Shaping a nanobody against the phosphocarrier protein HPr

A histidine that carries a phosphoryl group during bacterial sugar uptake is the landmark of this site on the target, the phosphocarrier protein HPr. Nothing here has been assayed: all structures and effects on binding are a model's predictions.

Target sequence: MKTVEYTIQDPVGIHARPASKLVQALSKFKSKIILEFDGKTANAKSIINLMSLGVTGGSKVTFKIEGEDEEELSNSILQILGDFGL

Starting nanobody: QVQLQESGGGLVQPGGSLRLSCAASGFNDNILAYSWVRQAPGEGREWVSSILIDNDAAYYDDSVKGRFTIARDNVKNTLYLLMDSLKSDDTAVYYCTTLSEDDYGRHATFVWGQGTQVTVSS

Here is the predicted structure of the unmutated complex.
């Protein structure tokens, strides 16, 4: 399992349009991806779960990645987030 | 304003199949995704599947992958969940829901249907 901490750069937070792009990108990986924020968790491949967390701008979140491609994703996830302006 | 009406639930034997429908009425240009979510007695809501509008890409929770299929009919404005190889663990109320948001990301909106009961029992 790989753990990646990140501070959301978008001042609106994880809002639905960039969230939909993030879900699309993360769904290409076989690993299980759990996003943790403020004691709550969400399946990062589920747009409903992701939006339900209510992550605001400047929030520190934690990605927990587990699966056969966990190393590849853990090395890419910061770039993926940055590409969508998160 | 979008309103959602689920149908197609019922009692089915293990290994059986059902097709759930979710009729959407009203219109919203800002819809980004449709989803199915289920809730078993005494449990929290569990995400089942989503379909994203911009590319019709479908995504599934691991517990249903390979057995369930989400689909849209844009002409009838209807969302489907085709469920095959049903197990007792699939017993739940199934809800359809939409996610929409304005262009600035300031107002995310979830619209929920009333749910349809699926019971898998011998």
């Amino acid at each position: 399992m790989k753990t990646v901490e990140y501070t959301i750069q978008d001042p609106v937070g994880i809002h639905a349009r960039p969230a939909s792009k993030l879900v699309q990108a993360l769904s290409k990986f076989k690993s299980k991806i759990i996003l943790e924020f403020d004691g709550k968790t969400a399946n990062a491949k589920s747009i409903i779960n992701l939006m339900s967390l209510g992550v605001t701008g400047g929030s520190k979140v934690t990605f927990k990645i587990e699966g056969e491609d966990e190393e590849e994703l853990s090395n890419s996830i910061l770039q993926i987030l940055g590409d969508f302006g998160l | 304003q979008v309103q959602l009406q689920e149908s197609g639930g019922g009692l089915v034997q293990p290994g059986g199949s059902l097709r759930l429908s979710c009729a959407a009425s009203g219109f919203n240009d800002n819809i980004l995704a449709y989803s199915w979510v289920r809730q078993a007695p005494g449990e929290g809501r569990e995400w089942v599947s989503s379909i994203l509008i911009d590319n019709d890409a479908a995504y599934y929770d691991d517990s249903v992958k390979g057995r369930f299929t989400i689909a849209r009919d844009n002409v009838k404005n209807t969302l489907y969940l085709l469920m095959d190889s049903l197990k007792s663990d699939d017993t739940a109320v199934y809800y359809c829901t939409t996610l929409s948001e304005d262009d600035y990301g300031r107002h995310a909106t979830f619209v929920w249907g009333q749910g349809t009961q699926v019971t898998v029992s011998s």

Numbering runs sequentially along each chain, without an antibody scheme. The target's His15 lies in a loop just before the helix bearing Ala16, Arg17, Ser20, Val23 and Gln24, while another helical stretch presents Ile47, Ile48 and Met51. The binder meets this surface with its three CDR loops and framework Trp47. Each mutant is made from, and compared with, the best design so far, called the parent.

In this model, Leu52Phe in CDR2 with Asp103Arg in CDR3 appears to leave the binder far better at binding. Leu52 contacts only the target's Gln24, whereas the larger ring also covers Ser20, Val23 and Ile47. Arg103 gives up a salt bridge to target Arg17, so the ring is the likelier contributor, though neither mutation is tested alone. This mutant becomes the parent.

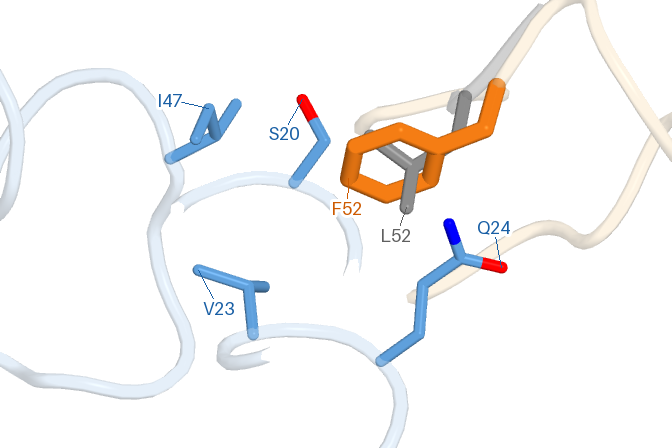
Leu52Phe beside target Ser20, Val23, Gln24 and Ile47, with the old side chain gray, the new one orange and target residues blue. These views use one predicted model apiece and draw its polar contacts as dashes; a bond that most other predictions lack is treated as absent in the text.

With Ser35Trp in CDR1 and Glu101Tyr in CDR3, predicted affinity falls sharply. Glu101 hydrogen-bonds to the target's His15 and the backbone of Ala16 and Arg17, and forms a salt bridge with Arg17. Tyrosine trades these bonds for one to target Ser20, while bulky Trp35 meets target Ile47 instead of Ile48. The parent stays.

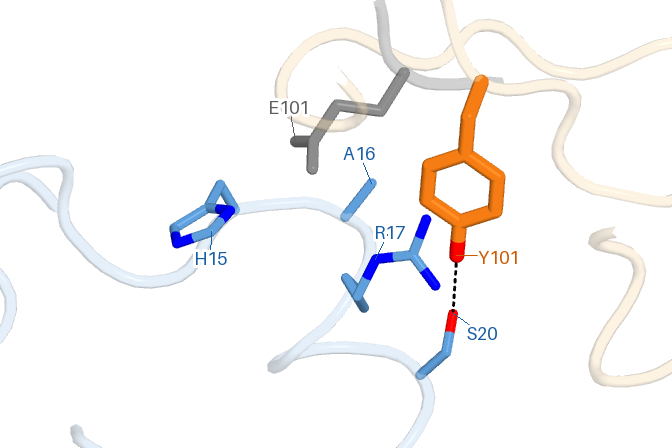
Glu101Tyr beside target His15, Ala16, Arg17 and Ser20.

With Asp54Ser in CDR2 and Ala108Pro in CDR3 introduced, modelled affinity drops, and both are discarded. The original residues only graze the target. Ser54 has no lasting contact and Pro108 rests on target Met51, but binder Glu101 loses its bond to His15, perhaps because proline constrains the loop.

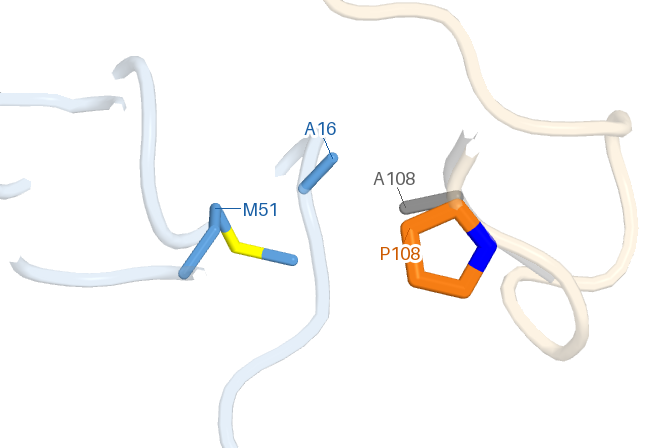
Ala108Pro beside target Ala16 and Met51.

Computed against the parent, Glu101Ser with Ala108Trp is about flat for binding. Serine loses the glutamate's polar network, while tryptophan lies across target His15, Ala16 and Met51, and binder Trp112 reaches target Ile48. The added packing may offset the lost bonds. The parent is kept.

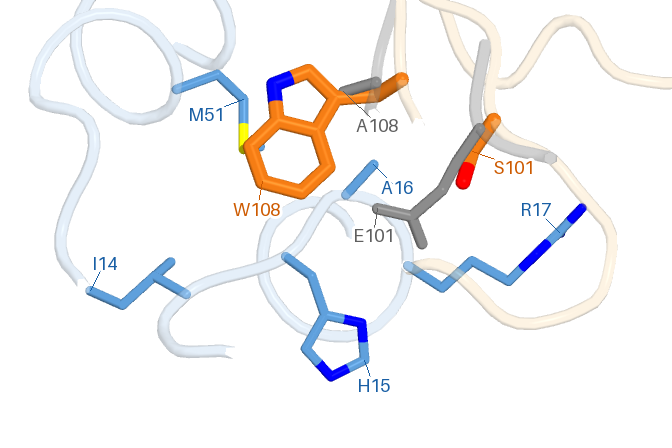
Glu101Ser and Ala108Trp beside target His15, Ala16, Arg17 and Met51.

The mutant with Leu32Phe in CDR1 and Asp54Tyr is predicted to bind much more weakly than the parent, and is dropped. Phe32 leaves target Arg17 for Ile47 and Met51, and Tyr54 bonds to target Gln24. However, binder Leu99 loses target Ala16 and Glu101 loses hydrogen bonds, suggesting that Phe32 crowds CDR3.

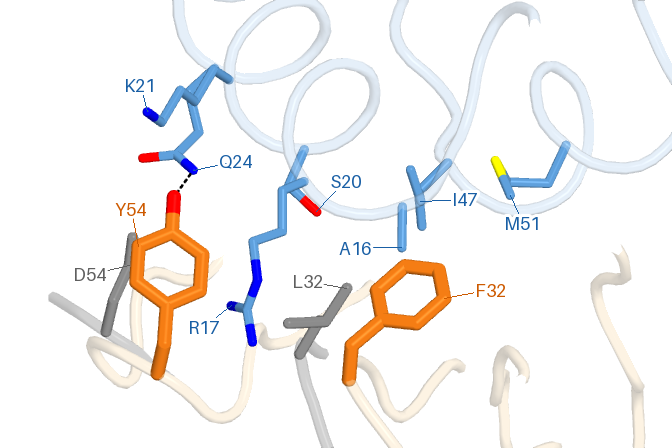
Leu32Phe and Asp54Tyr beside target Ala16, Arg17, Gln24, Ile47 and Met51.

Asn55His, in CDR2, appears to impair modelled binding. The asparagine hydrogen-bonds to target Gln24, which histidine merely brushes. Although also polar, the ring probably cannot reproduce the amide's geometry, and Asn55 stays.

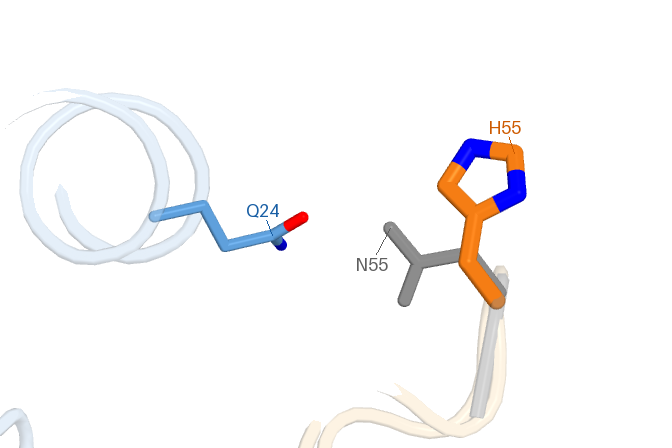
Asn55His beside target Gln24.

In this model, Asn55Gln with Glu101Asn leaves the nanobody worse at binding. The longer Gln55 misses the bond to target Gln24, although binder Asp54 picks one up. Short, neutral Asn101 keeps only packing against target Ala16. Neither is retained.

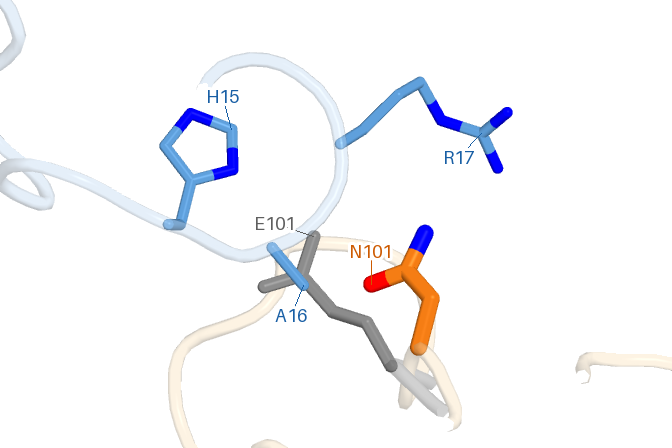
Glu101Asn beside target His15, Ala16 and Arg17.

With Thr97Val and Leu99Tyr in CDR3, computed affinity falls, so the parent stands. Val97 touches target Ile48 as threonine does, and Tyr99 adds target Met51 and a bond to the Ala16 backbone. Its bulk may displace neighbours, since binder Phe52 loses target Ile47 and Glu101 loses target His15.

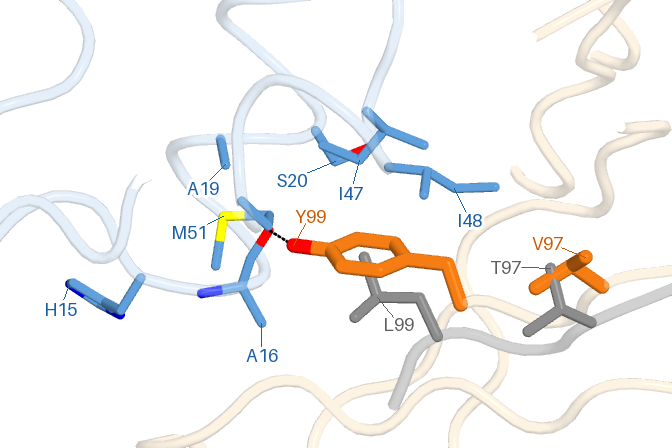
Leu99Tyr and Thr97Val beside target Ala16, Ile47, Ile48 and Met51.

With Phe52Asp and the CDR3 mutation Asp102Thr introduced, predicted affinity plunges, and both are rejected. The model cannot place this binder reliably, so its contacts are unknown. Asp102 only skims target Arg17 in the parent, making a charge facing the target's nonpolar Val23 and Ile47 the more plausible cause.

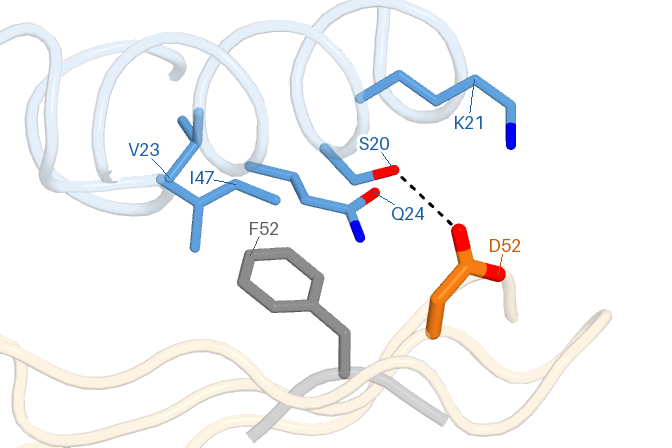
Phe52Asp beside target Ser20, Val23, Gln24 and Ile47.

Computed against the parent, Glu101Phe alone is negative for binding. The ring lies against target Ala16 and Arg17 but cannot replace the hydrogen bonds or salt bridge, and binder Leu32 and Leu99 each lose packing. Glutamate stays, and probably suits this spot because the start of a helix exposes backbone NH groups to a carboxylate.

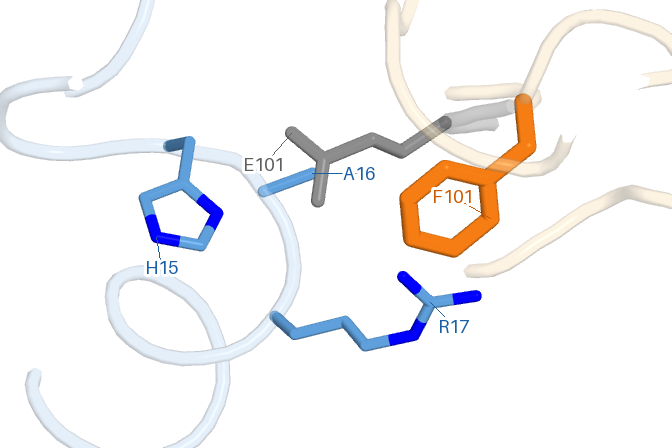
Glu101Phe beside target His15, Ala16 and Arg17.

The CDR3 mutant with Leu99Gln and Phe110Tyr is expected to bind far more weakly than the parent, and is set aside. The original pair covers the target's Ala16, Ile47, Ile48 and Met51. No dependable complex emerges for the mutant, but burying polar groups on so oily a patch is presumably costly.

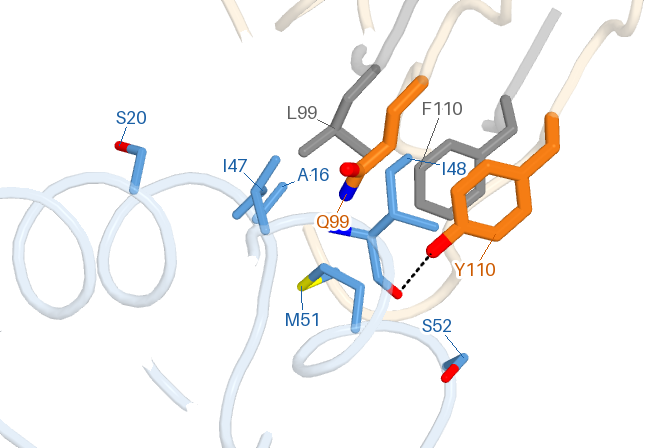
Leu99Gln and Phe110Tyr beside target Ala16, Ile47, Ile48 and Met51.

Ala108Ser appears to improve predicted binding. Alanine scarcely reaches target Ala16 and Met51, whereas serine hydrogen-bonds to the Ala16 backbone. The hydroxyl seems small enough to add a bond without disturbing others, and Ser108 joins the parent.

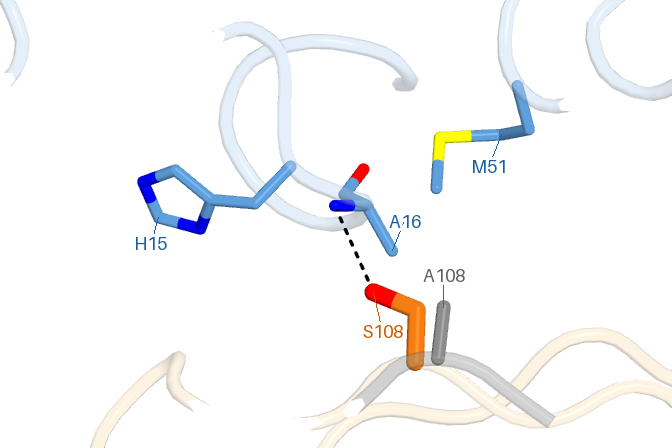
Ala108Ser beside target His15, Ala16 and Met51.

In this model, Phe52Gln with Asn55Gln leaves binding about the same. Both glutamines hydrogen-bond to target Ser20, and Gln52 still lies against target Val23 and Ile47, though binder Ser108 loses its bond. New polar contacts may compensate for the missing ring. The parent is unchanged.

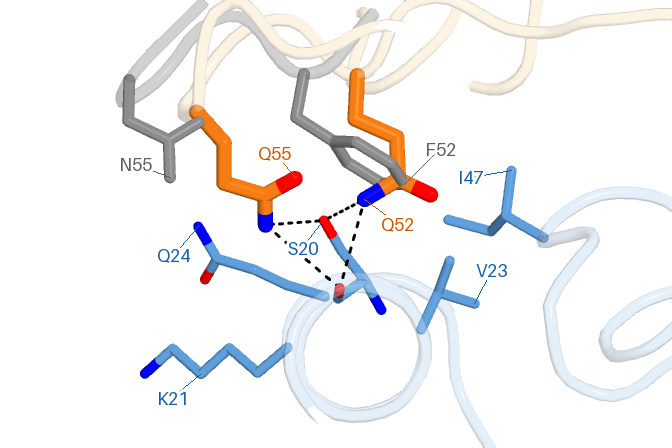
Phe52Gln and Asn55Gln beside target Ser20, Val23, Gln24 and Ile47.

With Ser100Thr in CDR3, modelled affinity falls, so serine stays. Ser100 hardly meets target Ala16 and threonine makes no stable contact, yet binder Glu101 loses target His15 and binder Trp47 loses target Ile48. The branched side chain may act indirectly by reshaping the loop.

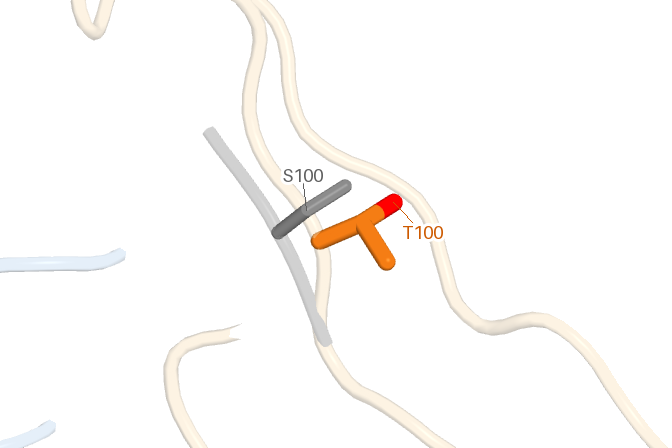
Ser100Thr, with no target residue near enough to draw.

With Phe52Tyr and Ser108Gly introduced, computed affinity declines, and neither is kept. Tyr52 lacks the contact with target Val23, glycine gives up the bond to target Ala16, and binder Glu101 again parts from His15. Either mutation could be responsible.

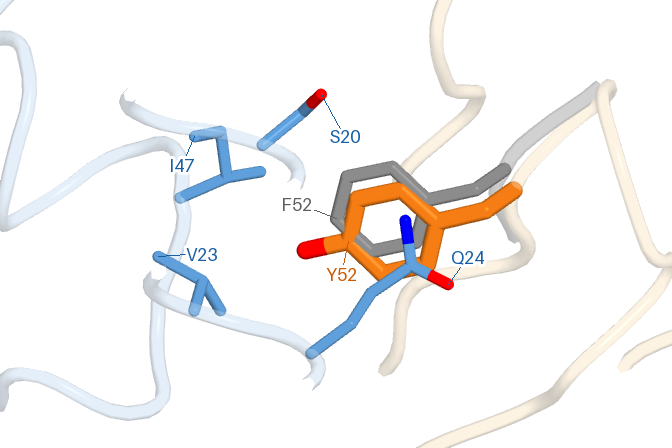
Phe52Tyr beside target Ser20, Val23, Gln24 and Ile47.

Computed against the parent, Ser35Trp with Ala57Lys in CDR2 is strongly negative for binding, and is discarded. Lys57 loses alanine's faint touch on target Gln24. Trp35 again switches from target Ile48 to Ile47, and binder Trp47 loses target Lys45 and Ile48. Both Trp35 mutants fare badly, suggesting limited room, though neither isolates it.

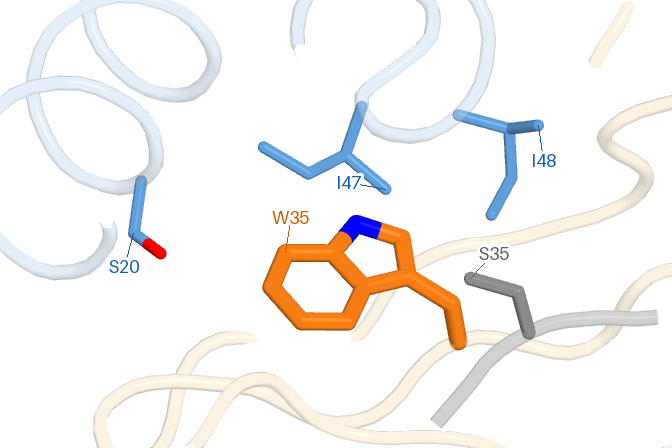
Ser35Trp beside target Ser20, Ile47 and Ile48.

The mutant with Arg103Ser and Phe110Tyr is predicted to bind more weakly than the parent, which stays. Either residue at 103 only grazes target Arg17. Tyr110 keeps target Ile48 but loses Met51, and binder Ser108 loses its bond, so the ring's added hydroxyl may fit poorly here.

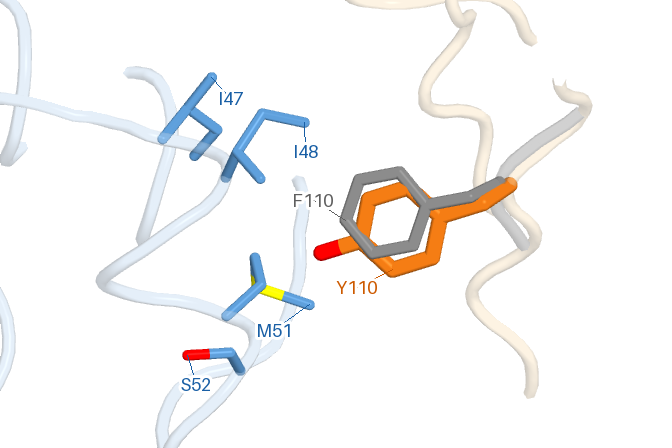
Phe110Tyr beside target Ile47, Ile48, Met51 and Ser52.

Leu32Val with Tyr59Thr in CDR2 appears to improve modelled binding. Both side chains shrink: Val32 keeps target Ala16 but releases Arg17, and Thr59 gives up packing on target Gln24 and Ser27. Meanwhile binder Asp54 and Ala57 engage Gln24, and binder Asp102 gains a backbone hydrogen bond to Arg17. Less bulk may let the loops settle closer. Both mutations enter the parent.

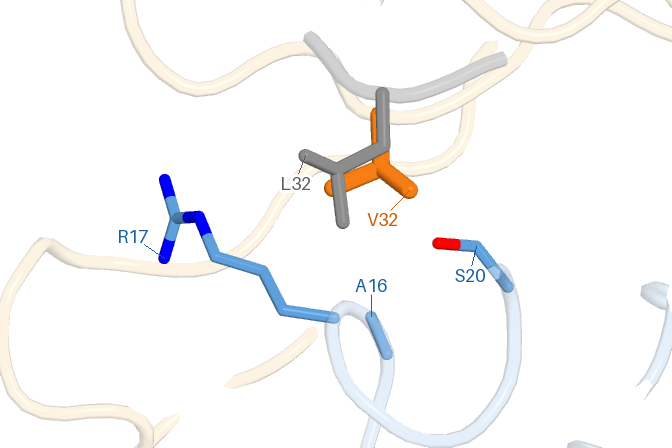
Leu32Val beside target Ala16, Arg17 and Ser20.

In this model, Asn30Asp with Val32Ile, both in CDR1, leaves the binder about as good as before. Asp30 turns a glancing contact with target Arg17 into a salt bridge, and Ile32 shifts from target Ala16 to Arg17. The contacts do not explain why the bridge brings no gain, and the parent is kept.

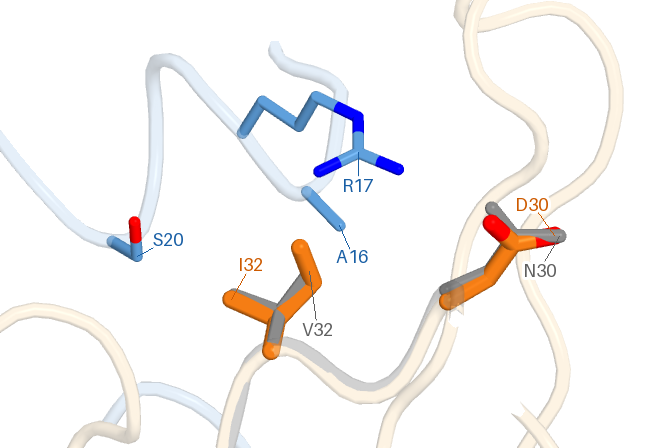
Val32Ile and Asn30Asp beside target Ala16, Arg17 and Ser20.

The best design overall carries Leu32Val, Leu52Phe, Tyr59Thr, Asp103Arg and Ala108Ser, and is predicted to bind far better than the start, with a confidently modelled interface.

Final sequence: QVQLQESGGGLVQPGGSLRLSCAASGFNDNIVAYSWVRQAPGEGREWVSSIFIDNDAATYDDSVKGRFTIARDNVKNTLYLLMDSLKSDDTAVYYCTTLSEDRYGRHSTFVWGQGTQVTVSS

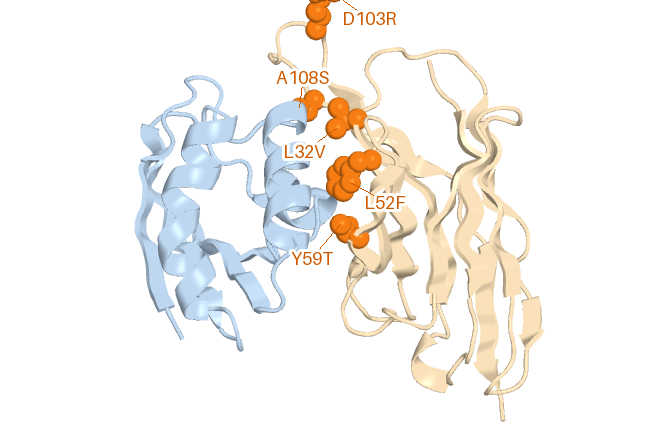
The final complex, with the target pale blue, the binder pale orange and side chains that differ from the start as orange spheres.

The predictions favor a binder that pairs a polar anchor with nonpolar packing. The anchor is Glu101, which engages the target's His15, Arg17 and adjoining backbone; its replacement breaks even only as serine alongside Trp108. Binder Leu99, Phe110 and Trp47 supply hydrophobic cover for target Ile47, Ile48 and Met51. Along the target helix, binder Phe52 spans Ser20 to Gln24 and Asn55 offers an amide, although paired glutamines do about as well.

Around this core, the predictions favor compact residues: serine at 35 and 100, valine at 32 together with threonine at 59, and serine at 108, though its hydrogen bond is not seen in the final complex. They argue against threonine at 100 and histidine at 55 and, on the evidence of paired mutations, against large rings at 32 or 35, aspartate at 52 and polar groups at 99 or 110. Above all, they caution against adding bulk that gains a contact while costing the neighbours theirs.